Sequence changes in a minibinder against a Limnohabitans cyclic nucleotide-binding domain

The target is a cyclic nucleotide-binding domain-containing protein from Limnohabitans.

Target sequence: MSSTFDEIKLEEGQILFKAGEPADKLYFIQSGTIRMADKNTGAVFATLKEGDSFGEQAMLQGGIRGATALAGEGTVLLEITAEGLRGLLKTASPILTAVFEAMMLQQNMQNALRTKA

Starting binder sequence: LSAAEKIAILVKELHALVKKVRKHAKRVQKKTKDKELKGLAKKMRKVLKKIGNAGDAIEASKELSVKDKFPLLSIFMITANRFDENLTEIEAL

The predicted pose of the binder on its target:
């Protein structure tokens, strides 16, 4: 039985996924960084850090990675499967709701702070 | 320490952190004039309350495996600390 959460340790420069790949997992950054690179230009357009989440495309039917994700130094992720999330909905719905609300608020806060800095 | 005892300690620490950050968010909500940031600080207080309640639910759950309880608490602890950092950034604006 696969775990809902798997800890994934990445080496600096390691590619987690490439643009165009099927999206079947989402991630939470426990430490380190993830650089997101544009599929067309290869340019890094975002650097995510501890406390950020990404890969929400996994929740879409037929979701496809829109960018390439590369690990920075000291990167440790929690890998969260769509199957694991569905299992949590059946047994821990208020807990899962809190997880998603926290992740979304962190993203919204970072977006707001970036535009006002 | 047993897994149950470690989880109880983490939940107690989570509650202390939630209380601290909710108090900080309340001060920021009252003092900031930016409507968007004020609204986000208000929402943060609500989400932090849900995080605290979720910590209690994690501890009490018979259905969650111990293996899943630790990552969930880790997500909440890290996120609450990032919220506190965000609040400090708002104060610096």
């Amino acid at each position: 039985m696969s775990s809902t959460f798997d800890e994934i340790k990445l080496e600096e420069g390691q590619i987690l996924f490439k643009a165009g790949e099927p999206a079947d997992k989402l991630y939470f950054i426990q430490s380190g960084t993830i650089r997101m690179a544009d599929k067309n230009t290869g340019a890094v357009f975002a650097t995510l850090k501890e406390g950020d989440s990404f890969g929400e495309q996994a929740m879409l039917q037929g979701g496809i990675r829109g960018a390439t994700a590369l690990a920075g130094e000291g990167t440790v992720l929690l890998e969260i499967t769509a199957e694991g999330l569905r299992g949590l909905l059946k047994t821990a719905s208020p807990i899962l709701t809190a997880v998603f609300e926290a992740m979304m608020l962190q993203q919204n806060m970072q977006n707001a702070l970036r535009t006002k800095a | 320490l047993s897994a149950a005892e470690k989880i109880a300690i983490l939940v107690k620490e989570l509650h202390a952190l939630v209380k601290k950050v909710r108090k900080h968010a309340k001060r920021v909500q009252k003092k900031t004039k930016d409507k968007e940031l004020k609204g986000l600080a208000k929402k943060m207080r609500k989400v932090l309350k849900k995080i605290g309640n979720a910590g209690d639910a994690i501890e009490a759950s018979k259905e969650l495996s111990v293996k899943d309880k630790f990552p969930l608490l880790s997500i909440f602890m890290i996120t609450a600390n990032r919220f506190d950092e965000n609040l400090t950034e708002i104060e610096a604006l």

All structures and outcomes here come from computation, and none reflects a measured affinity.

1. L64I+R82K, placed in the starting design, shifts predicted binding unfavorably. Binder loop residue 64 moves from the target's A92 to its L88. In the binder's third helix, lysine keeps the salt bridge to target D52 but loses arginine's packing against K49, E50 and Q106 and its hydrogen bond to the E50 backbone. The broad guanidinium group probably does more than supply charge, though either swap could be responsible.

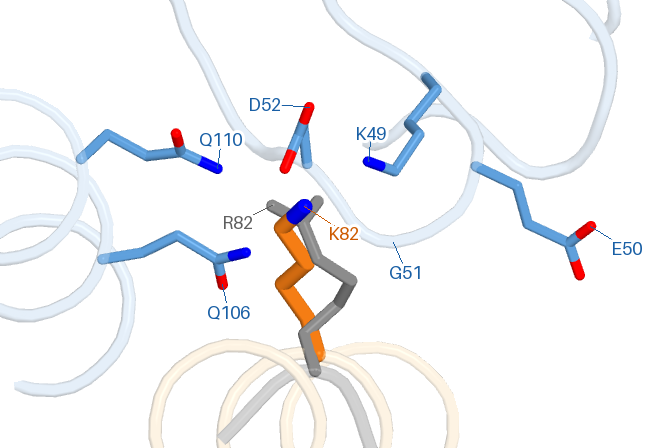
R82K near target K49, E50, D52 and Q106, with the old side chain gray, the new one orange and target residues blue. Dashes in these pictures mark polar contacts in a single prediction; some don't hold up in repeat predictions, and the text doesn't count them.

2. I78M is predicted to be unfavorable. In the binder's third helix, isoleucine lies against target F28, Q30 and E50. Methionine keeps the last two but trades F28 for G51, plausibly a poor exchange for an aromatic ring. Other contacts rearrange, and a new salt bridge from binder E85 to target K49 does not rescue the mutant.

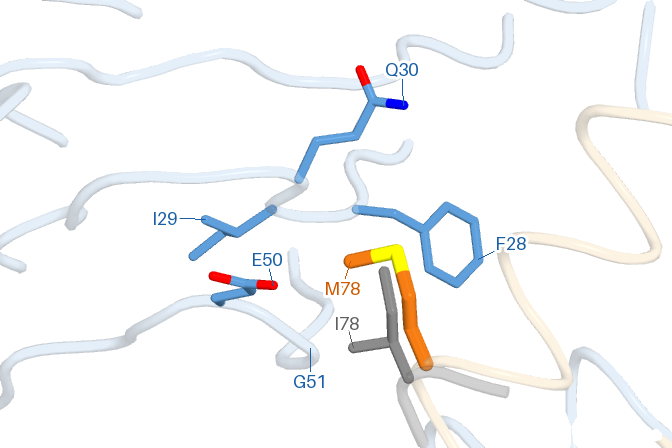
I78M with target F28, Q30, E50 and G51.

3. For the L64R mutant, predicted affinity declines. Arginine leaves target A92 for I95, bringing a charge to a nonpolar surface. Binder E63 also loses target T91, and binder D68 loses T4 and F5, so the swap seems to unsettle both the loop and the nearby end of the third helix.

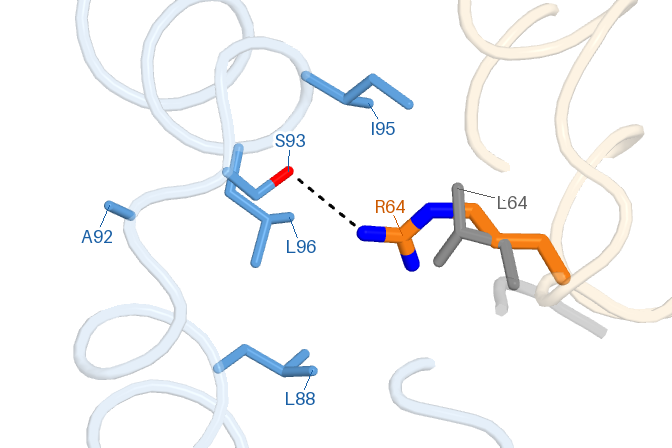
L64R with target L88, A92 and I95.

4. Once L37M+I78R is introduced, the modelled interaction stays about the same. Methionine, in the binder's second helix, extends leucine's contact with target K116 to A112 and L113. Arginine gives up target F28 but forms a salt bridge to E50 and a hydrogen bond to the Q30 backbone. Binder contacts with target T91 and A92 also go, so gains and losses may cancel. The starting design remains the current lead.

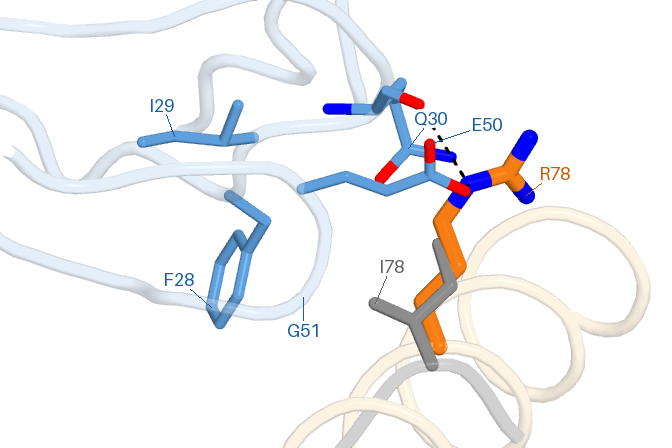
I78R with target F28, Q30 and E50.

5. For the L40M+L72A mutant, the computed strength of binding shrinks. Methionine in the second helix keeps target N108 and M109 and adds A112. Binder L72 had spanned target F5 and I95, whereas alanine only grazes F5, and binder A54 loses I95 too. Removing that hydrophobic bulk is the likelier cause, although the two swaps are not separated.

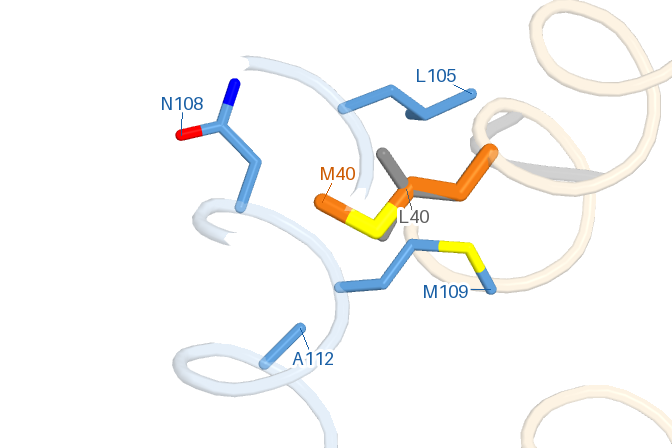
L40M with target N108, M109 and A112.

6. According to the prediction, L40N+I75S makes the binder much worse at holding the target. Asparagine retains only target M109. Binder I75, in the third helix, had covered a greasy patch of target F28, L78 and M103, of which serine reaches only F28. Both swaps put polar groups where hydrocarbon was packed, probably costing desolvation while burying less surface.

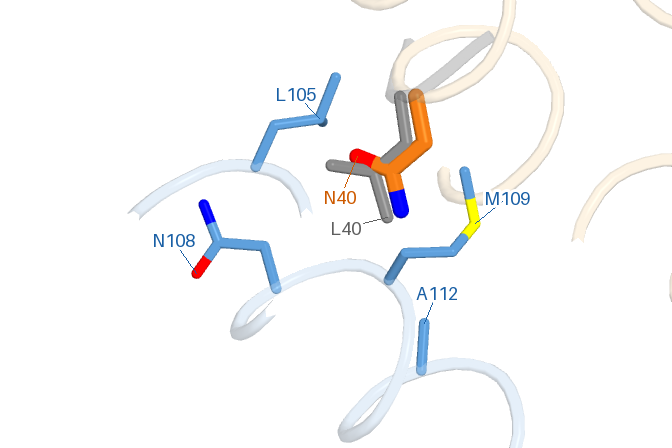
L40N with target L105, N108 and M109.

7. L64M+I75L, placed in the current lead, moves predicted binding in the unfavorable direction. Methionine leaves target A92 and only brushes I95. Leucine keeps target F28 and L78 but misses M103, and binder D68 loses its hydrogen bond to target T4. Both replacements are hydrophobic, which suggests that shape matters at one or both sites.

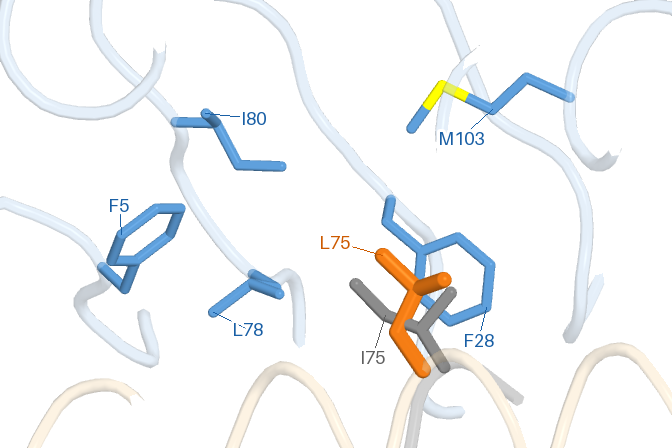
I75L with target F28, L78 and M103.

8. K43R+D68E comes out favorable in the prediction and becomes the current lead. Arginine in the second helix lies on target L105, as lysine did. Glutamate in the third keeps aspartate's hydrogen bond to target T4 and, in this model, packs against T4 in place of F5. Each swap preserves charge and adds reach, but such similar contacts do not reveal which one helps.

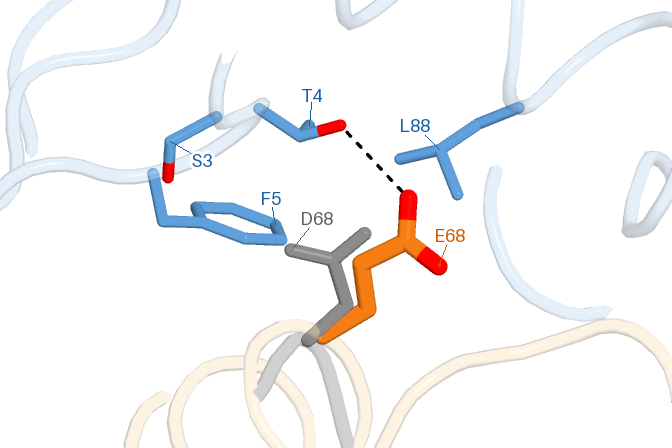
D68E with target T4 and F5.

9. For the L37Q+P71I mutant, predicted affinity falls sharply, and no reliable bound arrangement emerges. In the current lead, binder L37 rests against target K116, and binder P71 against target F5 and L78. Glutamine makes the first contact polar, while isoleucine changes both shape and backbone preference early in the third helix. Either could be damaging.

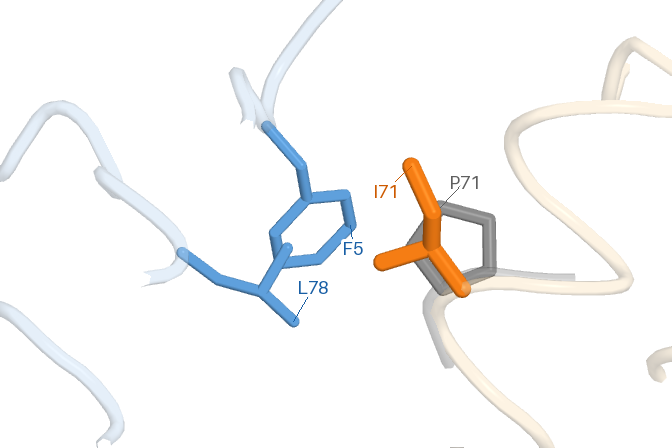
P71I with target F5 and L78.

10. With S74D+F83Y, the modelled interaction strengthens, and both third-helix swaps join the current lead. Aspartate keeps serine's hydrogen bond to target Q30. Tyrosine keeps the ring against target L105 and Q106 and adds a hydrogen bond to the A102 backbone, though binder T79 loses its packing on A102. The new bond is an attractive explanation, but a charged acceptor at binder 74 could also contribute.

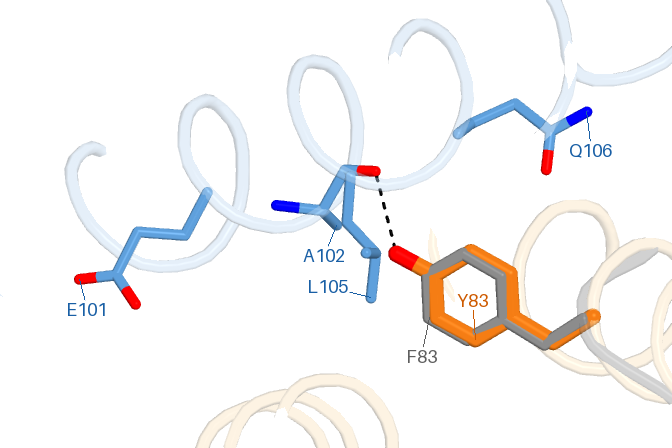
F83Y with target A102, L105 and Q106.

11. For the R82H+L93V mutant, computed binding strength shrinks drastically, and the binder cannot be placed with confidence. Binder R82 had been pairing with target D52, hydrogen bonding to Q110 and the E50 backbone, and packing on K49 and Q106. The binder's terminal L93 had only skimmed target L113 and K116. Suspicion therefore falls on histidine, which is shorter than arginine and mostly neutral.

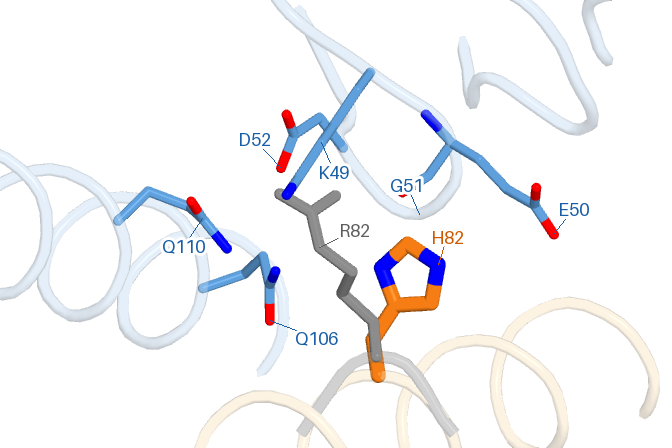
R82H with target K49, E50, D52, Q106 and Q110.

12. The prediction makes D34Q+T79V far worse at holding the target, with no dependable model of the complex. Glutamine removes the charge that pairs the binder's loop with target K116. Valine replaces a third-helix threonine of similar size that only lightly meets target F28 and A102. These modest contacts do not readily explain so large a drop.

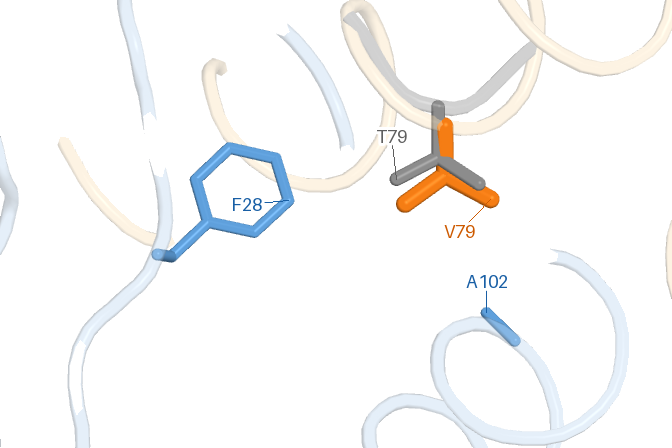
T79V near target F28 and A102, with the mutant laid onto the earlier design's pose.

13. E36N+L37N, placed in the current lead, shifts predicted binding very unfavorably and leaves the docking uncertain. Both second-helix residues had packed against target K116, with E36 also forming a salt bridge. Two asparagines remove the charge and the hydrophobic contact together, and their low helix propensity may also fray the start of this helix.

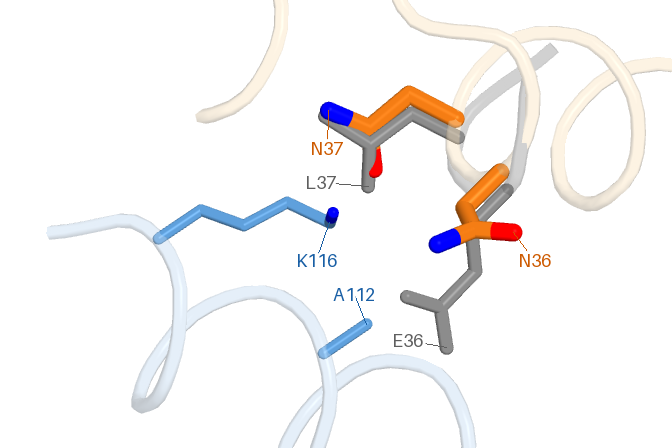
E36N+L37N near target A112 and K116, with the mutant laid onto the earlier design's pose.

14. V47D+I90F is computed to be strongly unfavorable, again without a trustworthy complex. Binder V47, in the second helix, had sat on target A102 and L105, so aspartate would put a charge on nonpolar surface close to the target's acidic E101. That seems the greater liability, but phenylalanine might also crowd the end of the third helix, where I90 only grazed target M109 and L113.

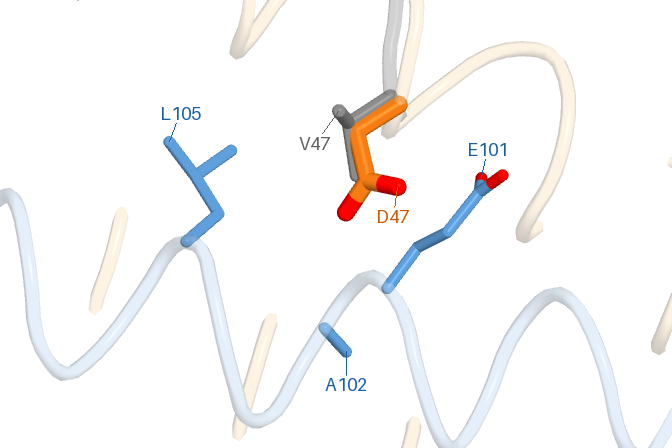
V47D with target E101, A102 and L105.

15. For the I58T mutant, predicted affinity declines steeply. Isoleucine in the second helix packs on target I95, which the smaller, more polar threonine scarcely reaches. Binder I75 also loses target M103. This lone swap points to a need for hydrophobic bulk here, perhaps to brace the binder's helices as well as to cover the target.

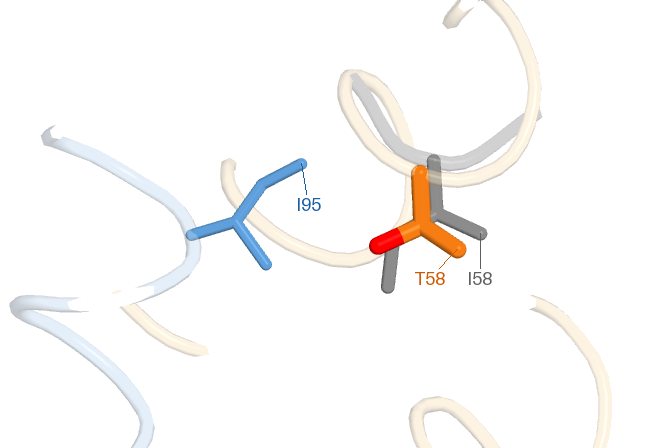
I58T with target I95.

16. Once T32I is introduced, the predicted interaction strengthens, and this mutant becomes the current lead. Neither threonine nor isoleucine at this binder loop position makes a persistent contact with the target, so the interface offers no explanation. An effect on the loop leading into the second helix is possible but speculative.

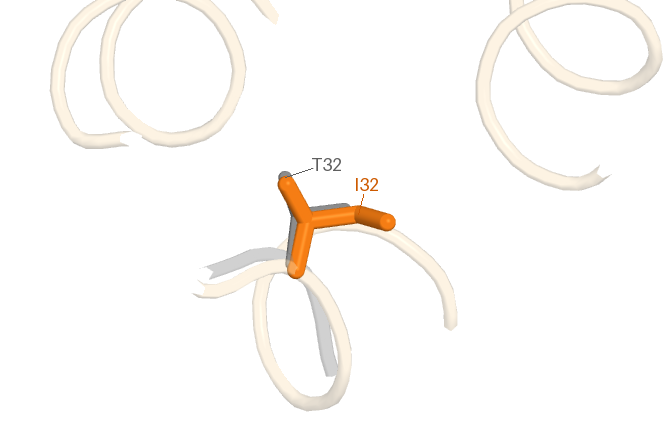
T32I, with no target residue close enough to be drawn.

17. For the R43M+E68R mutant, modelled binding strength shrinks greatly. Methionine still lies on target L105. Arginine keeps the hydrogen bond to target T4 but loses the F5 contact that E68 makes in the current lead, while binder A54 and L64 lose target I95 and A92. Both swaps change charge, and evidently keeping the L105 and T4 contacts is not enough.

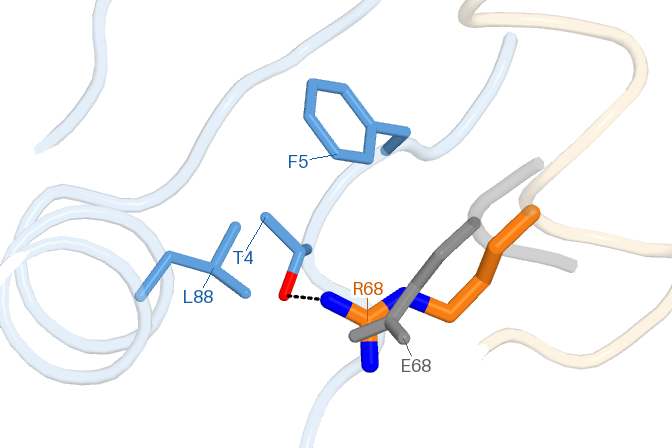
E68R with target T4 and F5.

18. According to the prediction, D34Y leaves the binder about equally good at holding the target, and it is not carried forward. Tyrosine packs on target K116 without aspartate's salt bridge, and binder E36 loses its packing there. So the charge at binder 34 appears dispensable, at least with a ring against the lysine, and its loss alone is an unlikely explanation for D34Q+T79V.

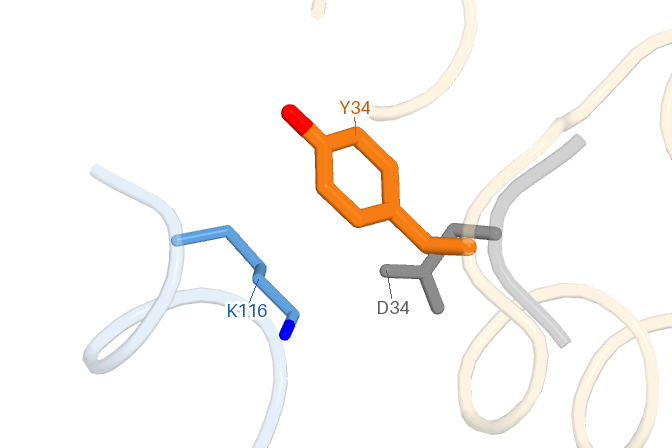
D34Y with target K116.

The best design is mutant 16, which carries T32I+K43R+D68E+S74D+F83Y. It is predicted to bind far better than the starting design, with a confidently modelled interface.

Final binder sequence: LSAAEKIAILVKELHALVKKVRKHAKRVQKKIKDKELKGLAKRMRKVLKKIGNAGDAIEASKELSVKEKFPLLDIFMITANRYDENLTEIEAL

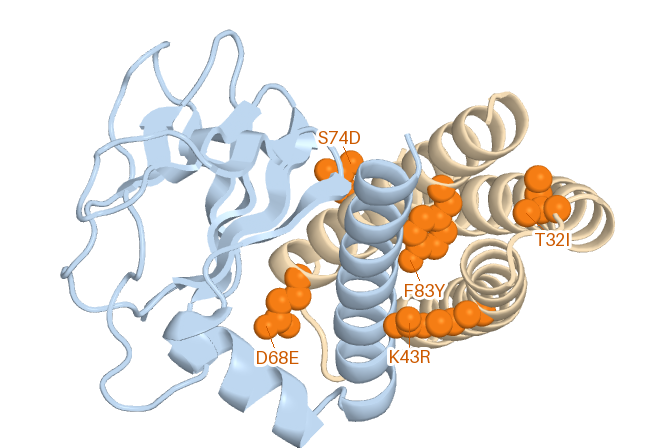
The final complex, with the target pale blue, the binder pale orange and side chains that differ from the start as orange spheres.

Against this target, the predictions favor a well-fitted hydrophobic center supplied by the binder's second and third helices. Binder I58 and L72 cover target I95, binder P71 and I75 meet the patch formed by target F5, F28, L78 and M103, and binder V47 and L40 follow the target helix from A102 to M109. Mutants that make these positions smaller, polar or charged fare worse, although only I58T tests this alone. Staying hydrophobic is no guarantee: isoleucine is preferred to methionine at binder 78, and every mutant replacing binder L64 loses ground.

Around that center, the predictions favor arginine at binder 82, reaching target D52, Q110 and the E50 backbone. They also favor tyrosine at 83 for the target's A102 backbone together with aspartate at 74 for its Q30, and arginine at 43 over target L105 together with glutamate at 68 for its T4. Each pair is supported only as a pair. Beside target K116, binder 34 accepts aspartate or tyrosine, while 37 appears to suit a nonpolar side chain. Isoleucine at binder 32 helps without a steady contact. The changes to avoid, judging from paired swaps, are lysine or histidine at binder 82, amides at 36 and 37, and reversing the charge at 68 while removing it at 43.